Target, large ribosomal subunit protein bL9 from Spirochaetota: MKVILLENVVGLGKAGDIKNVADGYARNYLIPKKLAEVATRKKEEQLKLLSKKLAEKAKKFYENALSMKESLEREEIEIKVKAGEEGKLFGSVTNSDVARVLKEKGFDIDKRRILLDPVKLLGEYTVKIKLDEGVVASIKLKVTQE

Starting antibody Fv: VH: QVQLQESGPGLVKPSETLSLTCTVSGFSVSLYPLHWVRQAPGKGLEWLGVIYSFGVTAYNTPFTSRLTISVDTSKNQFSLKLSSVTAADTAVYYCAREYYFVLDHWGQGTLVTVSS VL: EIVLTQSPDFQSVTPKEKVTITCRASQSVLNLLHWYQQKPDQSPKLLIKHASTLESGIPSRFSGSGSGTDFTLTINSLEAEDAATYYCQQGYNYPFTFGQGTKLEIK

Predicted starting complex, target first:
Amino acid sequence: MKVILLENVVGLGKAGDIKNVADGYARNYLIPKKLAEVATRKKEEQLKLLSKKLAEKAKKFYENALSMKESLEREEIEIKVKAGEEGKLFGSVTNSDVARVLKEKGFDIDKRRILLDPVKLLGEYTVKIKLDEGVVASIKLKVTQE
Amino acid sequence: QVQLQESGPGLVKPSETLSLTCTVSGFSVSLYPLHWVRQAPGKGLEWLGVIYSFGVTAYNTPFTSRLTISVDTSKNQFSLKLSSVTAADTAVYYCAREYYFVLDHWGQGTLVTVSS
Amino acid sequence: EIVLTQSPDFQSVTPKEKVTITCRASQSVLNLLHWYQQKPDQSPKLLIKHASTLESGIPSRFSGSGSGTDFTLTINSLEAEDAATYYCQQGYNYPFTFGQGTKLEIK
């Protein structure tokens, strides 16, 4: 019997998978437990078409995220601050400061996308920016004396 | 089949906010970076900014304090707001779709005049 | 900001002639240089993408070449309908920038 899994089933497959199983297993366990339903040809065709459309959409989102990554990674940012002995900052440089400098360069990015632990020393750092589809941009940050 | 159409007021008073909407058909606003470009009468093209569906935007640097681009996926529209306008903002405004850093489809454009 | 300089600013041409328009970038834009045609009272229309790729539906008399900083749009055997202003645009860095335009008129 051909069934469509409604949930992940250990040893069989994931939700959305189409599997051939023994009739008794389907009728006495999978279907009554709402772990699967009978796969009709029409339903199988509908799921294949939907899966193709979702994959095309995801590819497009990923390509868009890669485009923004390319644009961001061509940028370098510098923040000039007052520092004391041995390059210690009087405060810190945070993701809010990076968001402000990026906005001055024309990039309006929510600071919650910007991964940077507070910087307390002059130097060079890598700032990571979360985009979409798991794509992360890496930008060089220079924290220098004012 | 791919179409973009700008809409909004053709006359805006100085110091007010210019607001335009681009309505698209033949594609989803969520699947492409979306741009605004303008052209002052008798002048060249000036890029204003872009919005990505995941909420990141980039603006031309003179406009970073005045320009907001937003998207409404439920209406398949995106919009431009330009605050504190002057006569220098008088232009034809175009919306455009990007595919891999090229603007492959453009709207017809709408003239916005900034005048008292 | 990447400055694009077109040459010439204006050219009056006879039908059937070959026309060459240049675009020079202030720094390398790789192949991310595109060409648009704009007729009076119309929106820009994409002709050439990525320096040399002809957009679908554009006549084969249009061609593009170049990479880095120096780019060329060529119109082989000009037709009367080609009277327009032509712009180059770089897509390498934001802000995207355009050349100042080249106006072609028919004699």

The site spans a helical stretch of the target from K57 to R74, a loop around G106 to I109, and nearby R113, L131 and D132. Binder residues carry H: (heavy) or L: (light), target residues have no prefix, and numbering is sequential along each chain. All structures and binding changes are computed rather than measured. Each step is compared with the baseline, the best design so far.

## Step 1

H:Y32V + H:P33Y + L:G91K likely makes the antibody a much looser binder. In the baseline, H:Y32 rests against K60, H:P33 meets N64, and L:G91 grazes R74. Tyrosine may crowd N64 and lysine may repel R74, but the variant cannot be placed reliably, and the effects are inseparable. The baseline stays.

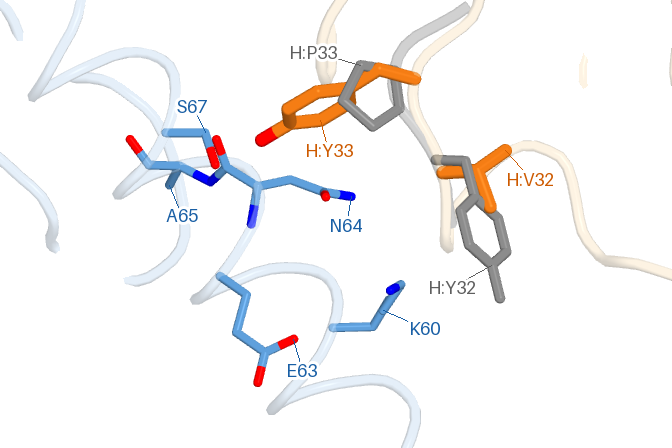
H:P33Y and H:Y32V overlaid on the baseline pose near K60 and N64, with old side chains gray, new ones orange and target residues blue. Each close-up shows one of several predicted models, with close polar atoms joined by dashes; some don't hold up in repeat predictions, and the text doesn't count them.

## Step 2

In this model, H:L31D + H:A58Y + L:Y92W appears to leave the antibody far worse at binding. H:L31 originally lies against K57, K60 and F61, H:A58 against F107, and L:Y92 against R74. The larger aromatics may fit poorly, or aspartate may give up useful nonpolar contact, but the new geometry is uncertain. None is kept.

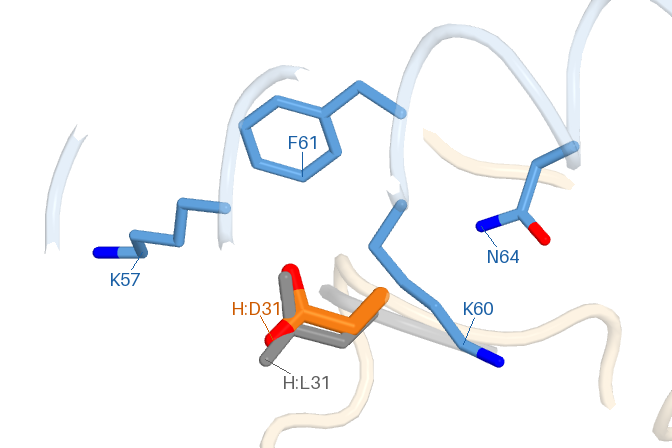
H:L31D overlaid on the baseline pose beside K57, K60, F61 and N64.

## Step 3

The H:P33S + H:F54N + L:N93D variant is predicted to be a much weaker binder and is dropped. H:F54 normally sits among A65, M68, L131 and D132, while H:P33 touches N64 and L:N93 touches R74. Small, polar asparagine plausibly suits the largely nonpolar patch around H:F54 poorly, although no dependable pose or single replacement confirms this.

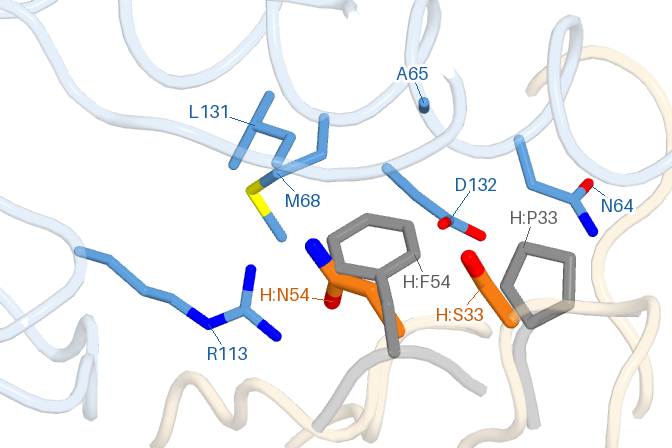
H:F54N and H:P33S overlaid on the baseline pose near N64, M68 and L131.

## Step 4

H:L31F + H:Y32V + H:F54M is predicted to weaken binding sharply, so the baseline stands. The original residues cover K57, K60, F61 and the M68 patch. All three replacements are hydrophobic, suggesting that shape matters as well as nonpolar character, though their contacts remain unresolved.

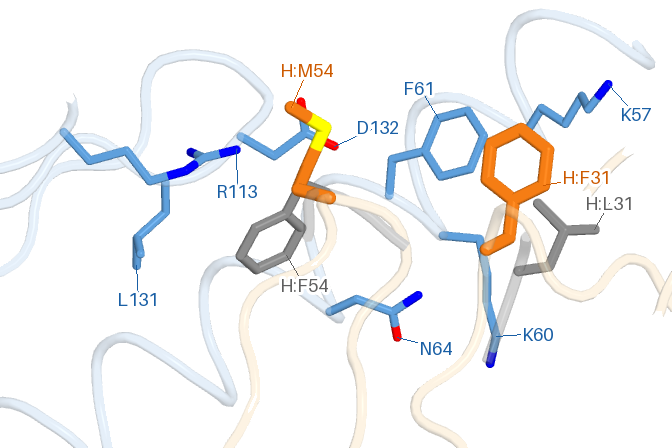
H:L31F and H:F54M overlaid on the baseline pose near K60, F61, R113 and L131.

## Step 5

H:Y100H lowers predicted affinity and is set aside. The original tyrosine, in CDR-H3, only brushes S67, and the variant has no reliable pose. The contacts do not explain the loss.

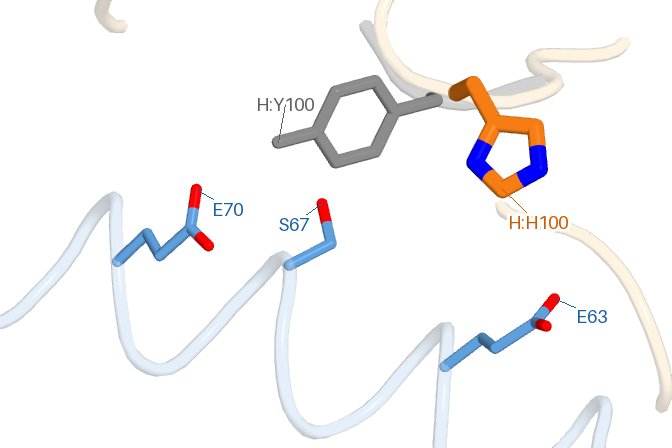
H:Y100H near E63, S67 and E70.

## Step 6

L:Y92Q likely makes the antibody a looser binder and is not kept. The tyrosine lies against R74 and hydrogen-bonds to it through its backbone. Glutamine could retain that bond, so the loss may reflect the missing ring, a good partner for arginine's flat charged group. Its own placement is uncertain.

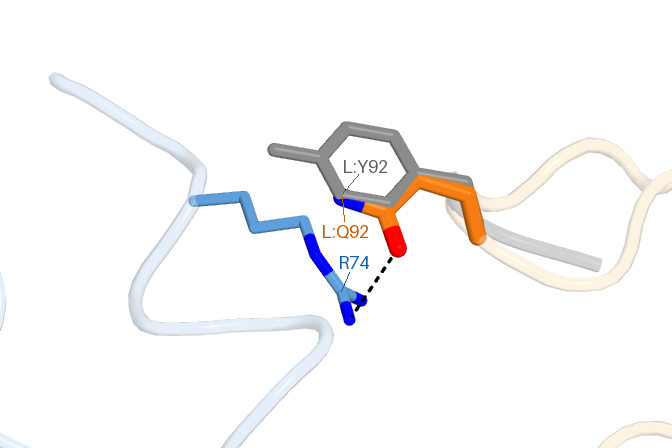
L:Y92Q beside R74.

## Step 7

In this model, L:N93P appears to leave the antibody worse at binding, and the baseline holds. The asparagine contacts R74. Proline restricts the backbone and removes its amide hydrogen, which could distort CDR-L3, although the model is too uncertain to show this.

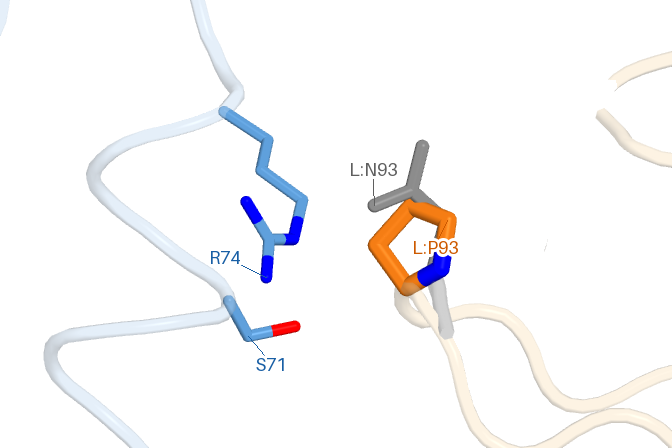
L:N93P near S71 and R74.

## Step 8

The H:S53A + H:Y59N + L:Y92G variant is expected to be a far weaker binder and is discarded. In the baseline, H:S53 skims F61 and H:Y59 forms a backbone-to-backbone hydrogen bond with G106. Losing the L:Y92 ring beside R74 may contribute, consistent with step 6, but the new contacts are unresolved and the other replacements may also matter.

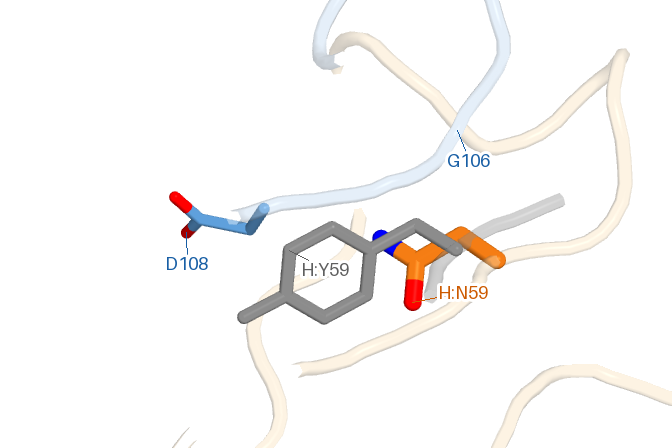
H:Y59N near G106 and D108.

## Step 9

H:F101Y + L:N93G + L:Y94R is predicted to weaken binding and is not carried forward. H:F101 originally meets S67 and E70, L:N93 meets R74, and L:Y94 meets S71 and F107. An added hydroxyl, a more flexible backbone or a new positive charge could each disturb this region, and no trustworthy pose distinguishes them.

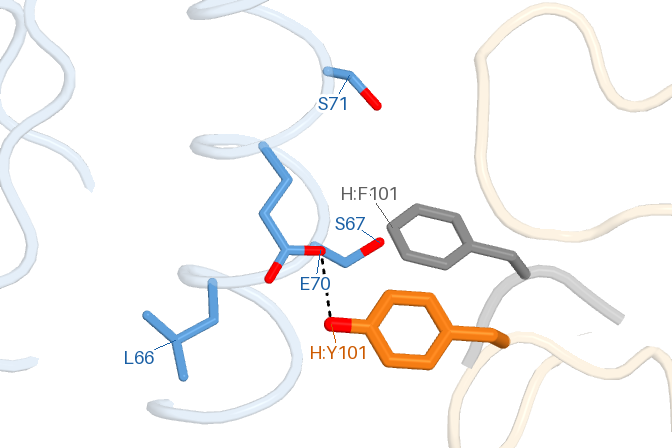
H:F101Y near L66, S67, E70 and S71.

## Step 10

H:Y100G greatly lowers predicted affinity, leaving the baseline in place. Tyrosine's marginal contact with S67 cannot account for this, and the variant's pose is uncertain. Since glycine fares worse than histidine, a substantial side chain here may help hold CDR-H3 in shape.

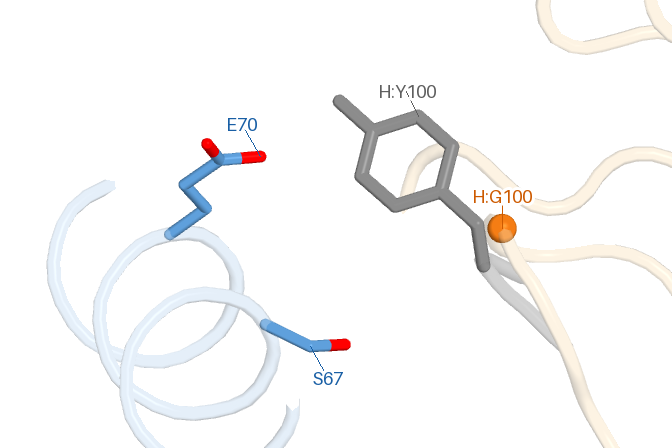
H:Y100G near S67 and E70.

## Step 11

H:L31E + H:Y99S + H:Y100H likely makes the antibody a tighter binder and becomes the baseline. H:E31 keeps leucine's contact with K60 and its backbone hydrogen bond to N64, but gives up K57 and F61, while H:S30 now meets F61. H:S99 loses tyrosine's faint touch on K60, and H:H100 brushes E70 instead of S67.

Glutamate plausibly complements this lysine-rich stretch of helix, but no replacement can take sole credit. H:Y100H alone is unfavorable in step 5, so its partners either outweigh it or change its effect.

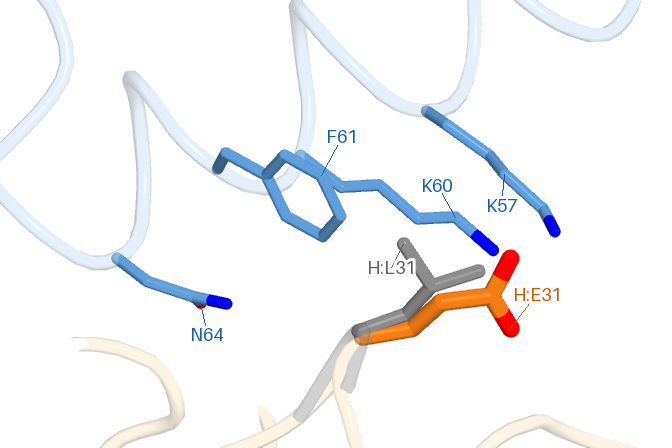
H:L31E beside K57, K60, F61 and N64.

## Step 12

In this model, H:A58N appears to leave the antibody better at binding, and it is kept. Where alanine touches F107, asparagine lies against G106 and hydrogen-bonds to the K105 backbone. An amide suits exposed loop backbone, which may outweigh the accompanying loss of contact between H:V56 and R113.

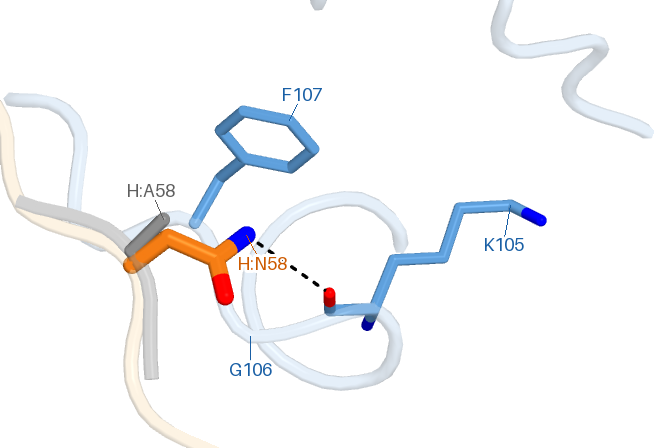
H:A58N beside K105, G106 and F107.

## Step 13

The L:Y94R variant is predicted to be a much weaker binder and is rejected. Tyrosine rests against S71 and F107, whereas arginine only grazes S67 and S71. H:N58 gains contact with F107 and a hydrogen bond to the G106 backbone, but these do not compensate. A flexible, charged side chain probably substitutes poorly for a ring beside F107.

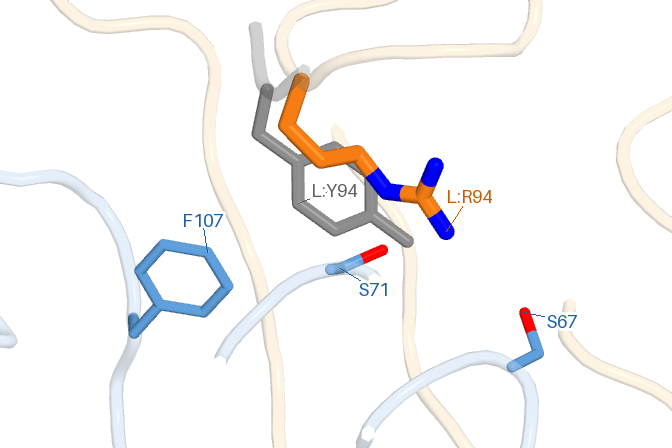
L:Y94R near S67, S71 and F107.

## Step 14

H:T57N raises predicted affinity and joins the baseline. Both residues make the same backbone-to-backbone hydrogen bond with D108. The gains lie nearby: H:V56 regains R113, H:N58 meets F107, and framework residue H:T61 reaches K105. Removing threonine's branch next to the backbone may let CDR-H2 settle closer to the target loop.

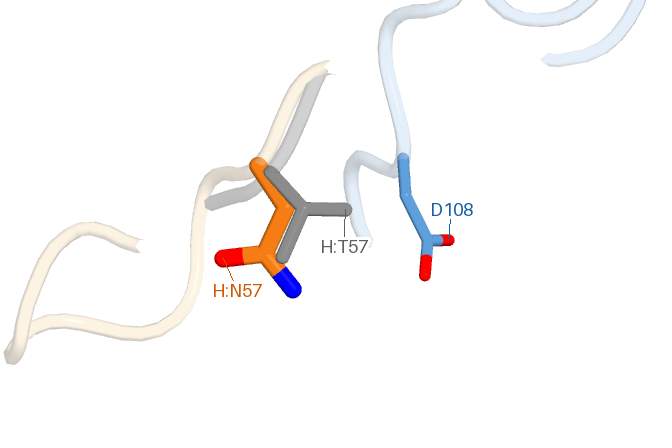
H:T57N beside D108.

## Overall ranking and site preferences

The best design carries H:L31E + H:T57N + H:A58N + H:Y99S + H:Y100H and is predicted to bind far better than the start.

Its sequence: VH: QVQLQESGPGLVKPSETLSLTCTVSGFSVSEYPLHWVRQAPGKGLEWLGVIYSFGVNNYNTPFTSRLTISVDTSKNQFSLKLSSVTAADTAVYYCARESHFVLDHWGQGTLVTVSS VL: EIVLTQSPDFQSVTPKEKVTITCRASQSVLNLLHWYQQKPDQSPKLLIKHASTLESGIPSRFSGSGSGTDFTLTINSLEAEDAATYYCQQGYNYPFTFGQGTKLEIK

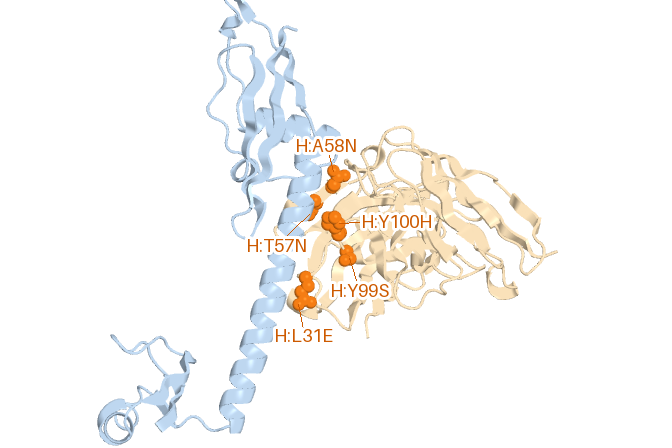
The final complex, with the target pale blue, the binder pale orange and side chains that differ from the start as orange spheres.

The predictions favor an aromatic center, with H:Y52 and H:F54 around M68, H:F101 against S67 and E70, L:Y92 beside R74, and L:Y94 beside F107. Of these, only the two light-chain tyrosines are tested individually.

Around that center, they favor polar partners. In the final model, H:E31 forms a salt bridge with K60, H:Y32 hydrogen-bonds to K60, and H:H100 hydrogen-bonds to E70, though histidine is favored only in combination. Asparagines at H:57 and H:58 suit the target loop, alongside backbone bonds from H:N57 to D108 and H:Y59 to G106.

The predictions argue against glycine at H:100, glutamine at L:92, proline at L:93 and arginine at L:94. More tentatively, because the evidence comes from combined replacements, they also disfavor removing the rings of H:Y32 and H:F54.